Improving a computed minibinder against bacterial guanylate kinase

Target, guanylate kinase: MERSKGAILVLSGPSGSGKSSLCKTLFKEIKNAYFSVSTTTRTPREGEIEGKHYHFVSKEKFLEGIEENFFLEWAEVHGNYYGTSKESVESALAQGKLVVFDIDIQGHRNIKESYPELTTSVFITTPTQQELRERLVLRGTDDKETIDLRVMHAYTEMKHIKEFDFVIVNRDLKESEKLLLSIARAALSKRILYDVESLVARWKSKETPKTPNSQ
Starting binder, 71 residues: EIKLIKEIDDNFSLYEFEFGGKKFKVAYYKGYGPEDSFAFIWPADNISKYKKFNVYNLDEEELKKYAEELR

This is the structural model for those sequences.
Amino acid sequence: MERSKGAILVLSGPSGSGKSSLCKTLFKEIKNAYFSVSTTTRTPREGEIEGKHYHFVSKEKFLEGIEENFFLEWAEVHGNYYGTSKESVESALAQGKLVVFDIDIQGHRNIKESYPELTTSVFITTPTQQELRERLVLRGTDDKETIDLRVMHAYTEMKHIKEFDFVIVNRDLKESEKLLLSIARAALSKRILYDVESLVARWKSKETPKTPNSQ
Amino acid sequence: EIKLIKEIDDNFSLYEFEFGGKKFKVAYYKGYGPEDSFAFIWPADNISKYKKFNVYNLDEEELKKYAEELR
Repeated sequence: MERSKGAILVLSGPSGSGKSSLCKTLFKEIKNAYFSVSTTTRTPREGEIEGKHYHFVSKEKFLEGIEENFFLEWAEVHGNYYGTSKESVESALAQGKLVVFDIDIQGHRNIKESYPELTTSVFITTPTQQELRERLVLRGTDDKETIDLRVMHAYTEMKHIKEFDFVIVNRDLKESEKLLLSIARAALSKRILYDVESLVARWKSKETPKTPNSQ
Repeated sequence: EIKLIKEIDDNFSLYEFEFGGKKFKVAYYKGYGPEDSFAFIWPADNISKYKKFNVYNLDEEELKKYAEELR
């Protein structure tokens, strides 16, 4: 493998846009993808699994992590802390992996600021606000008031679409999957991920032995 | 005075708040920093009258200011 580093893929976009389905396909088809799991001090909710949804830690352990600069970013939300581990991200990058973040607008800015050359970002949305609402209704997990609030929040998110490198308007899941996979594979091919001098040196030194008629 | 009604997401929650004999709802989103944290506030019976404002940590006195404007 000629790459000297992994890459970062940031996914963002409104709840109900189809990110979960697209992520599932991404991890099925991109063998070296690594999902960045956040660390939190809140207690797990029913059905949440350590290491899959979050790394659940005590408040004391989280505060130690802050003092030790363990987190790329962290925030306090409703009396609980949330953060992204430096160590896990940097270890995955060193292994040549595609580190995938599913984060909000501000999380995207933080990751891009920390890793400007390694980060490729994708904003995933629906064709219209009405279609987003219809998908949230069909999902069936939220009451009407929650759906209204998700749609209101989605509009604030849509105003930031210009901050992203790519946009997927998820009209047809199959086509959106192809597009995301293309972006992910392109992200892993960025020139900056290569030690170009070593590549050129190896390319020259691996010439086939010259034959009498070689040009 | 500010009562949590539900957590919509880890950083997005709905509150209820009473001021001047009227009920208001507050949907609060806490982003990474002050510039990206905001709330919607509206009279509990009329979401279409909502106001949006930036706020890093919910503050009762600021909520009362917006509630007064919405009365």

Guanylate kinase is the enzyme that passes a phosphate from ATP to GMP. The part of its surface considered here is mixed. Leu149, Met152 and Val77 offer greasy contact, and His78, His153 and Tyr82 add aromatic rings. Around them sit the basic residues Arg42, Arg45, Arg109 and Arg150 and the acidic residues Asp104, Asp143 and Glu145. A binder therefore has to pair charges as well as bury nonpolar surface.

The structures and the effects of every mutation were computed from modelled interfaces, and nothing was measured in the laboratory. Each variant was compared with the parent sequence, meaning the best design up to that point. The starting binder had no reliably modelled pose, so the contacts of its residues could not be stated.

The first variant carried arginine in place of Glu7, on the first strand, and lysine in place of Phe40, on the fourth. What the old residues touched was unknown. The double variant was a poorer predicted binder, and the parent sequence stayed as it was. With no dependable pose for either version, the contacts could not explain the result or divide it between the two mutations.

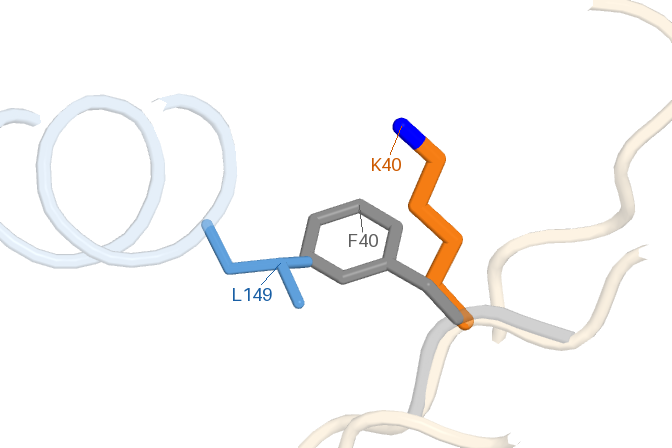
Lysine in place of Phe40 near the target's Leu149, with the old binder laid over the new pose; the old side chain is gray, the new one orange and the target's residues blue. Each close-up shows one of several predicted models, with close polar atoms joined by dashes; the text follows the consensus of the predictions, so the two can differ.

The next variant had leucine in place of Ser13, on the second strand. The role of the serine was likewise unknown. Computed binding went up by a large margin, and Leu13 was carried forward. The model now placed this side chain against the target's His78. Leucine offers far more nonpolar surface than serine, which probably suited the face of that ring.

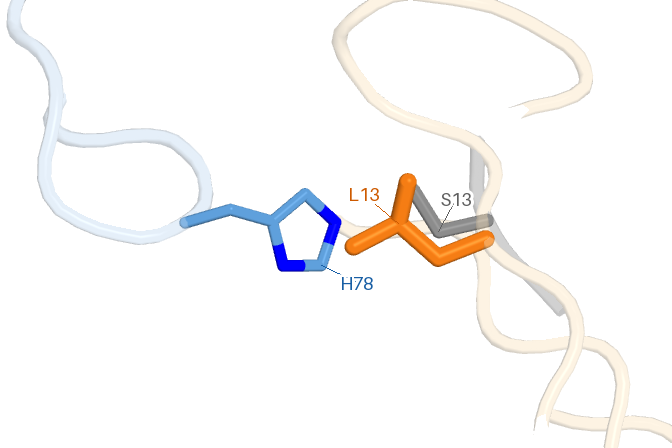
Leucine in place of Ser13, beside the target's His78.

With Leu13 in the parent sequence, a variant was made with histidine in place of Lys6. This first-strand lysine formed a salt bridge with the target's Asp143 and a hydrogen bond to its Thr146. The mutation was predicted to diminish binding, and Lys6 was kept. His6 held the hydrogen bond but lost the salt bridge. Binder residue Ile8 gained contact with Thr146 and Arg150, while binder residue Asp10 no longer packed against Tyr82. The likely cost was a dependable positive charge facing Asp143.

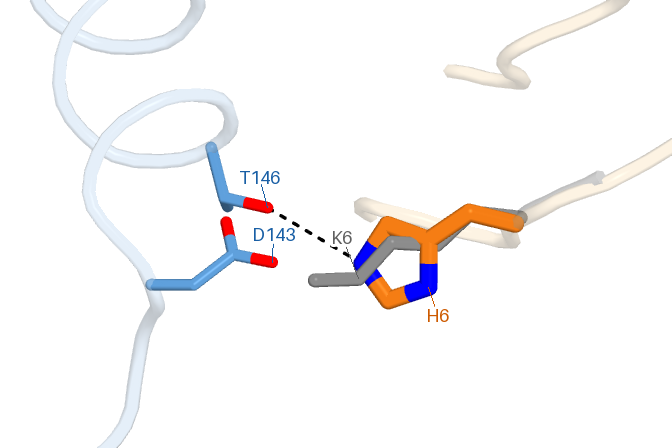
Histidine in place of Lys6, near the target's Asp143 and Thr146.

Another variant combined proline in place of Asp10, in a loop, with valine in place of Lys52, on the fifth strand. Asp10 made salt bridges with the target's Arg42 and Arg45, hydrogen bonds to Tyr54 and Tyr82, and packing contacts with Arg42 and Tyr82. Lys52 lay against Thr156. Computed binding was nearly unchanged, and neither mutation was kept. Pro10 made only slight contact with Val77 and His78, and Val52 had no lasting contact. Losing so much with so little effect is not explained by the contacts.

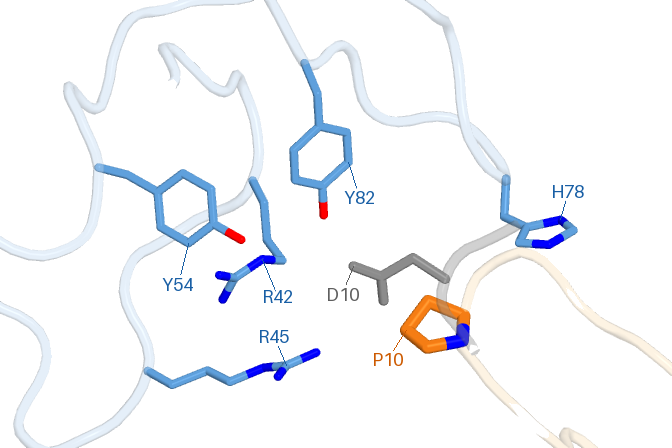
Proline in place of Asp10, near the target's Arg42, Arg45, Tyr54, His78 and Tyr82.

Methionine in place of Glu35 came next. This loop residue made slight contact with the target's Gln106 and Arg109. The variant was a poorer predicted binder, so Glu35 remained. Met35 kept only a light touch on Gln106, and the neighbouring binder residue Tyr32 lost its packing on Gly107. Removing a negative charge near Arg109 may have contributed, although the direct contacts were small to begin with.

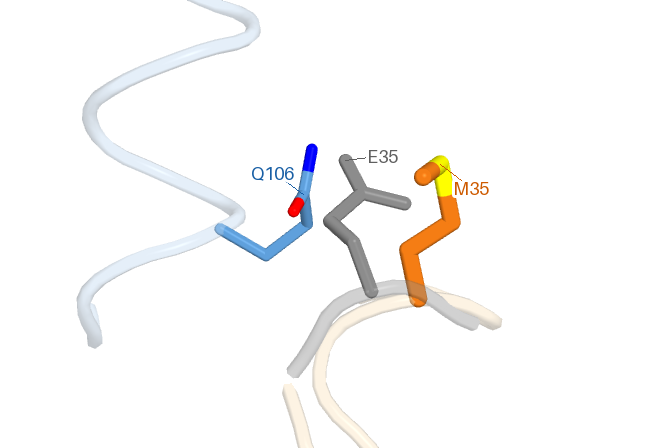
Methionine in place of Glu35 near the target's Gln106, with the old binder laid over the new pose.

A further variant put leucine in place of Phe12, a second-strand residue packed against the target's Leu149 and His153. The mutation was predicted to destabilize the complex, and Phe12 was retained. Leu12 reached neither residue and made only slight contact with His78. Binder residue Leu14 also lost its contact with Leu149, and Tyr32 lost Gly107. The smaller side chain, with no aromatic ring, probably filled this greasy patch less well.

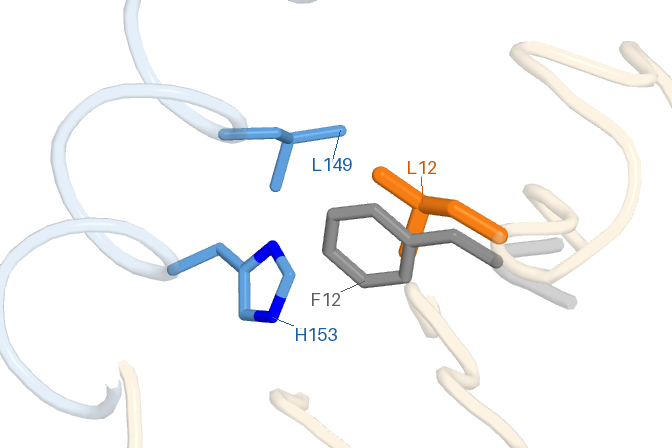
Leucine in place of Phe12, near the target's Leu149 and His153.

Two fourth-strand residues were then changed together: tyrosine in place of Phe38 and tyrosine in place of Trp42. Phe38 packed on the target's His153 and Thr156, and Trp42 on Leu149. The pair was predicted to boost binding greatly, and both tyrosines joined the parent sequence. Tyr38 formed a hydrogen bond with His153 and still packed on Thr156. Tyr42 formed one with Glu145 while keeping Leu149. Elsewhere, binder residue Ile8 gained Thr146 and Ile47 gained Leu149. A ring that also carries a polar hydroxyl plausibly suits this mixed surface, but the pair does not show which tyrosine mattered more.

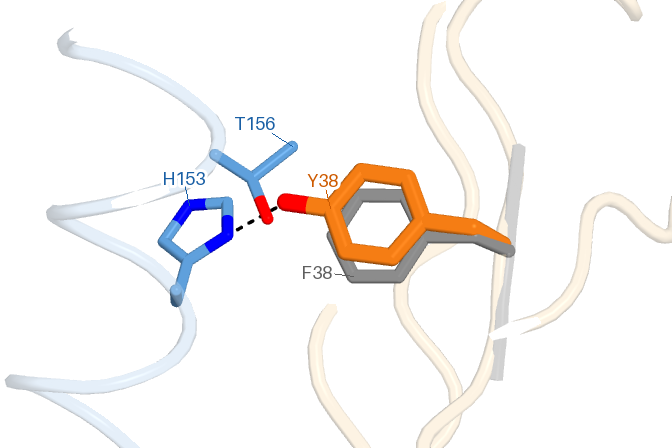
Tyrosine in place of Phe38, near the target's His153 and Thr156.

The following variant placed glutamine in place of Asn11 and glutamine in place of Lys30. Both loop residues had packed on the target's Val77. This was a better predicted binder, and both glutamines were carried forward. Gln11 kept Val77, formed a hydrogen bond to Asp104, and made another to His78 through its own backbone. Gln30 packed on Val77 and His78, and its side chain formed hydrogen bonds to both the backbone and the side chain of His78. Tyr32 exchanged Gly107 for Val77 and Tyr82, and Asp10 gained a hydrogen bond to Tyr82. Uncharged, polar side chains of this length probably suited the edge around His78, though the two effects were not separated.

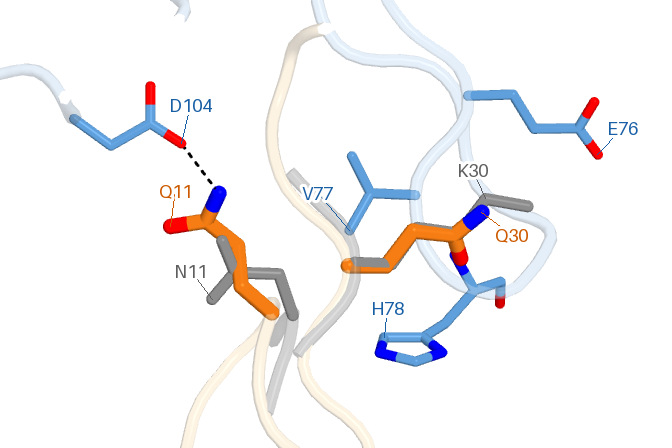
Glutamine in place of Asn11 and of Lys30, near the target's Glu76, Val77, His78 and Asp104.

Asparagine in place of Asp10 was next tried with arginine in place of Gln11. Asp10 paired with the target's Arg42 and Arg45 and also met Tyr54 and Tyr82; Gln11 touched Val77, His78 and Asp104. Computed binding went down, and the parent sequence was unchanged. Asn10 kept hydrogen bonds to all four of its partners but lost the salt bridges. Arg11 gained a salt bridge with Asp104 and contact with Gln106. Other binder contacts slipped, including the salt bridge from Asp9 to Arg150 and the hydrogen bond from Tyr29 to Asp104. The lost charge at position 10 is a tempting explanation, but Pro10 had lost it too with little change, so the cause stays open.

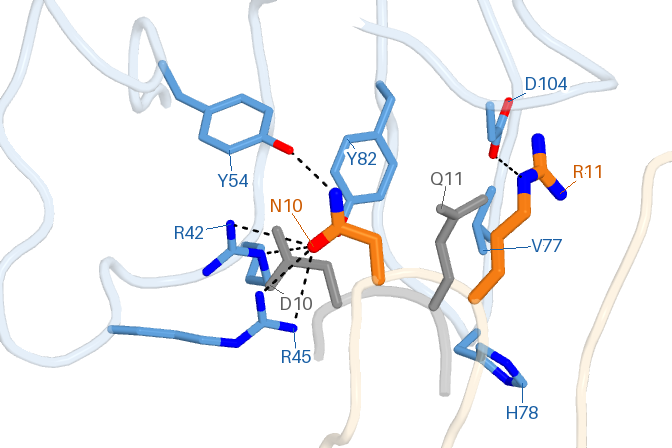
Asparagine in place of Asp10 and arginine in place of Gln11, near the target's Arg42, Arg45, Tyr54, Val77, His78, Tyr82 and Asp104.

Another double variant had leucine in place of Gln30 and valine in place of Phe40. Gln30 packed on the target's Val77 and His78 and hydrogen bonded to His78; Phe40 packed on Met152 and His153. The pair was predicted to weaken binding severely, and neither mutation was kept. Leu30 held its packing but lost both hydrogen bonds. Val40 kept Met152 and lost His153. Ile8 also lost its contacts with Leu149 and Arg150. Leucine's inability to hydrogen bond is a plausible part of the loss, but position 40 may have contributed.

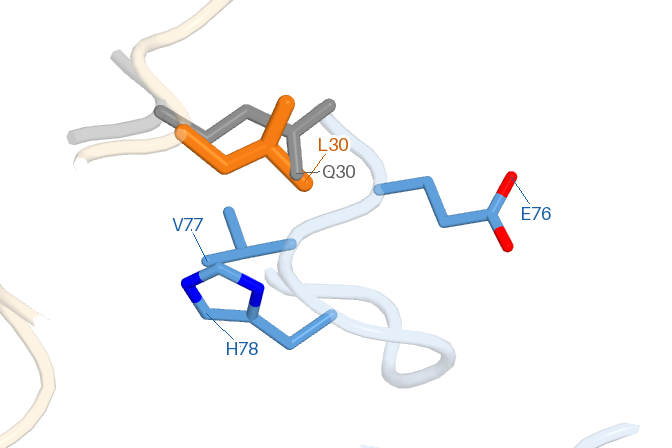
Leucine in place of Gln30, near the target's Glu76, Val77 and His78.

Asparagine in place of Gln11 was then paired with tryptophan in place of Tyr32. Gln11 had the contacts already described, and Tyr32, in a loop, packed on the target's Ala75, Val77, Tyr82 and Gln106. The predicted effect was negligible, and the parent sequence stood. Asn11 kept only its backbone hydrogen bond to His78. Trp32 gave up Val77 but reached Glu73 and Gly83, and its backbone hydrogen bonded to Asp104. The broader ring's gains may have offset the shorter side chain's losses.

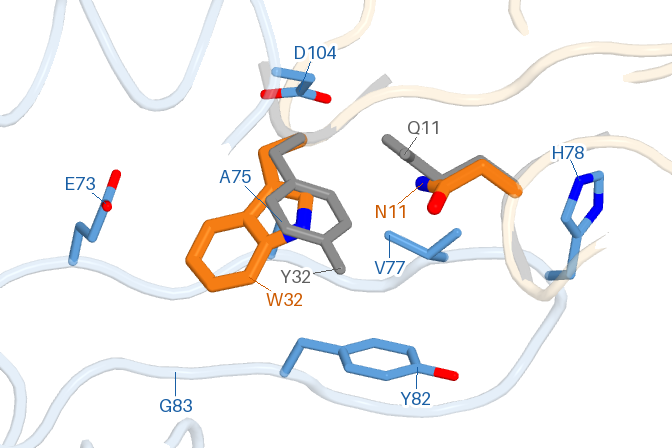
Asparagine in place of Gln11 and tryptophan in place of Tyr32, near the target's Glu73, Ala75, Val77, His78, Tyr82, Gly83 and Asp104.

Valine in place of Lys6 accompanied arginine in place of Lys25, on the third strand. Lys6 held the target's Asp143 and Thr146, while Lys25 packed on and formed a salt bridge with Glu145. This variant was a far poorer predicted binder, and both lysines stayed. Arg25 preserved the contacts with Glu145, whereas Val6 had no lasting contact. The missing charge at position 6 is therefore the likelier cause, though the pair alone cannot prove it.

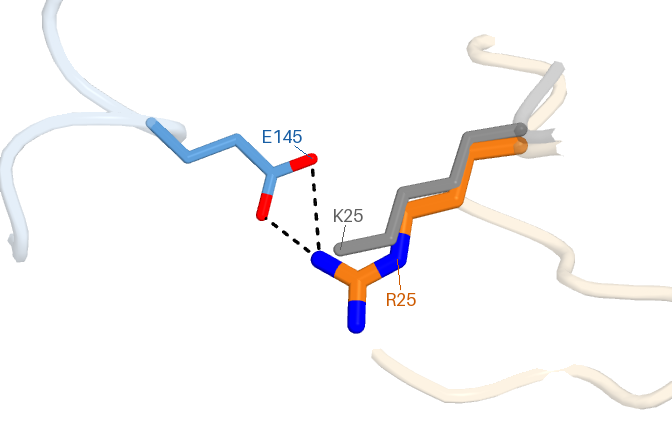
Arginine in place of Lys25, near the target's Glu145.

The next variant joined asparagine in place of Asp36, in a loop, to leucine in place of Phe40. Asp36 packed on the target's Gln106 and formed a salt bridge with Arg109; Phe40 packed on Met152 and His153. Computed binding barely moved, and neither mutation was adopted. Asn36 made only slight contacts with Gln106, Arg109 and His160, and Leu40 kept Met152 but not His153. Tyr38 gained packing on His153, which may have compensated in part.

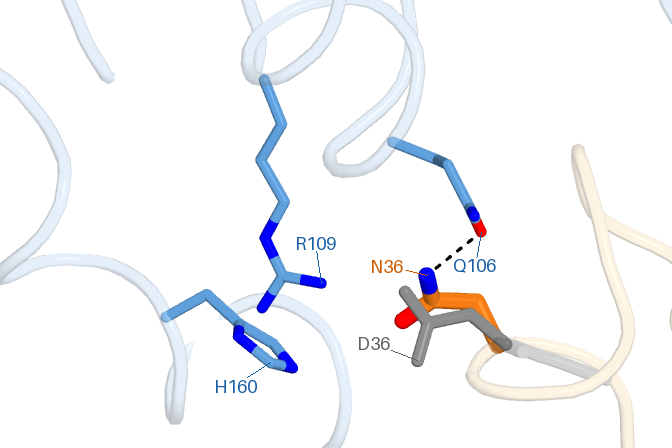
Asparagine in place of Asp36, near the target's Gln106, Arg109 and His160.

Both lysines were changed again, with glutamate in place of Lys6 and alanine in place of Lys25. Their partners were still the target's Asp143 and Thr146, and Glu145. The double mutation was predicted to destabilize the complex strongly, and it was not kept. Glu6 retained the hydrogen bond to Thr146 but lost the salt bridge, and Ala25 made only slight contact with Glu145. Two positive charges facing acidic residues had gone, one of them replaced by a negative charge, which probably explains the drop.

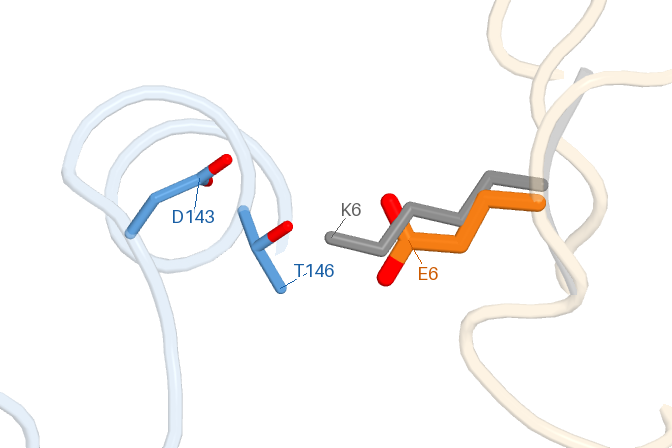
Glutamate in place of Lys6, near the target's Asp143 and Thr146.

Phenylalanine in place of Tyr38 was tested alone. Tyr38 hydrogen bonded to the target's His153 and packed on Thr156. The complex was predicted to be about as stable as before, and Tyr38 remained. Phe38 lost the hydrogen bond but packed on both residues, so ring contact may have made up for the missing hydroxyl.

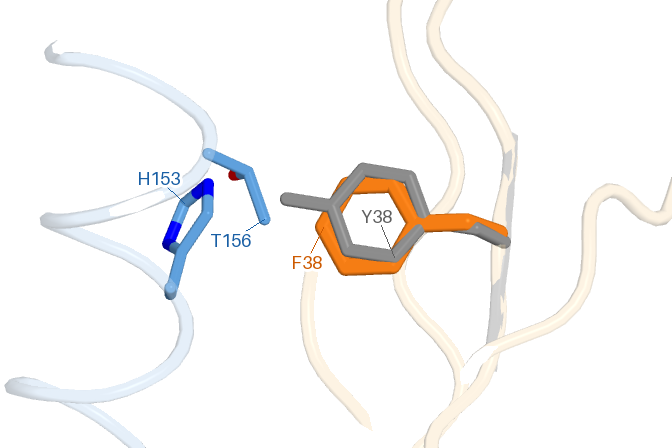
Phenylalanine in place of Tyr38, near the target's His153 and Thr156.

Serine in place of Gly31 was combined with leucine in place of Asp36, both in the same loop. Gly31 made slight contact with the target's Val77 and Asp104, and Asp36 packed on Gln106 and paired with Arg109. Computed binding went up, and both mutations were carried forward. Leu36 gave up the salt bridge but packed on Ile105, Gln106 and Arg109. Ser31 added only a slight contact with Gln106. The larger nonpolar surface at position 36 is the more visible gain, though the two were not tested apart.

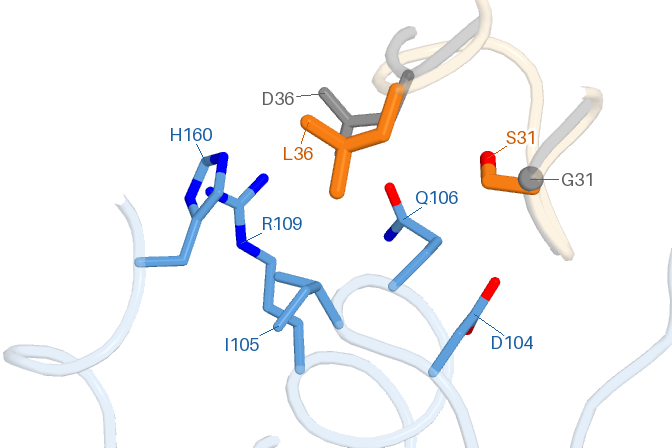
Serine in place of Gly31 and leucine in place of Asp36, near the target's Asp104, Ile105, Gln106, Arg109 and His160.

That last variant was the best overall, and a far better predicted binder than the starting design. It carried Gln11, Leu13, Gln30, Ser31, Leu36, Tyr38 and Tyr42.

Best binder: EIKLIKEIDDQFLLYEFEFGGKKFKVAYYQSYGPELSYAFIYPADNISKYKKFNVYNLDEEELKKYAEELR

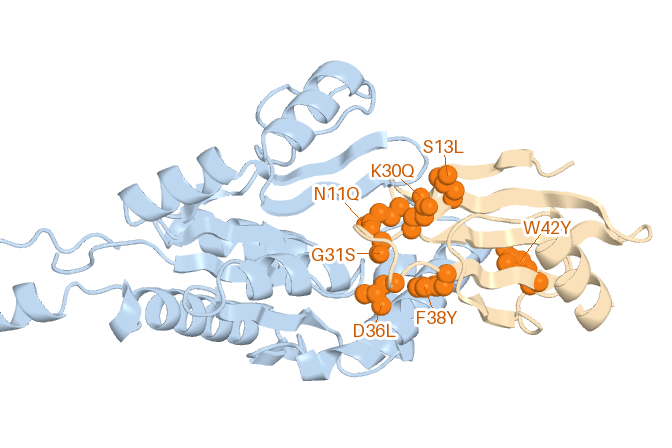
The whole complex, with the target in pale blue, the binder in pale orange and the side chains that differ from the start shown as orange spheres.

Taken together, the predictions favor a binder that matches this target's charges and fills its greasy patches. The clearest charge requirement is lysine at position 6, opposite Asp143: histidine alone was poorer, and valine and glutamate appeared in much poorer pairs. A positive charge at position 25 suits Glu145, but its own weight was never isolated. Glutamate at position 35 is favored over methionine near Arg109.

For nonpolar contact, the predictions favor leucine at position 13 against His78 and phenylalanine at position 12 against Leu149 and His153. An aromatic ring suits position 38, with or without the hydroxyl. Tyrosine at position 42 can join Leu149 and Glu145, but its benefit was seen only alongside Tyr38. Leucine at position 36 looks useful beside Ile105 and Gln106, again with the doubt of a paired change.

Near His78, glutamine at position 30 combines packing with hydrogen bonding, and a purely greasy replacement is best avoided. Positions 10, 11 and 40 are less settled, because changes there sometimes cost little and were always made in pairs. The broader caution is against removing a charge that faces an opposite one, above all at position 6, and against trimming the aromatic ring at position 12.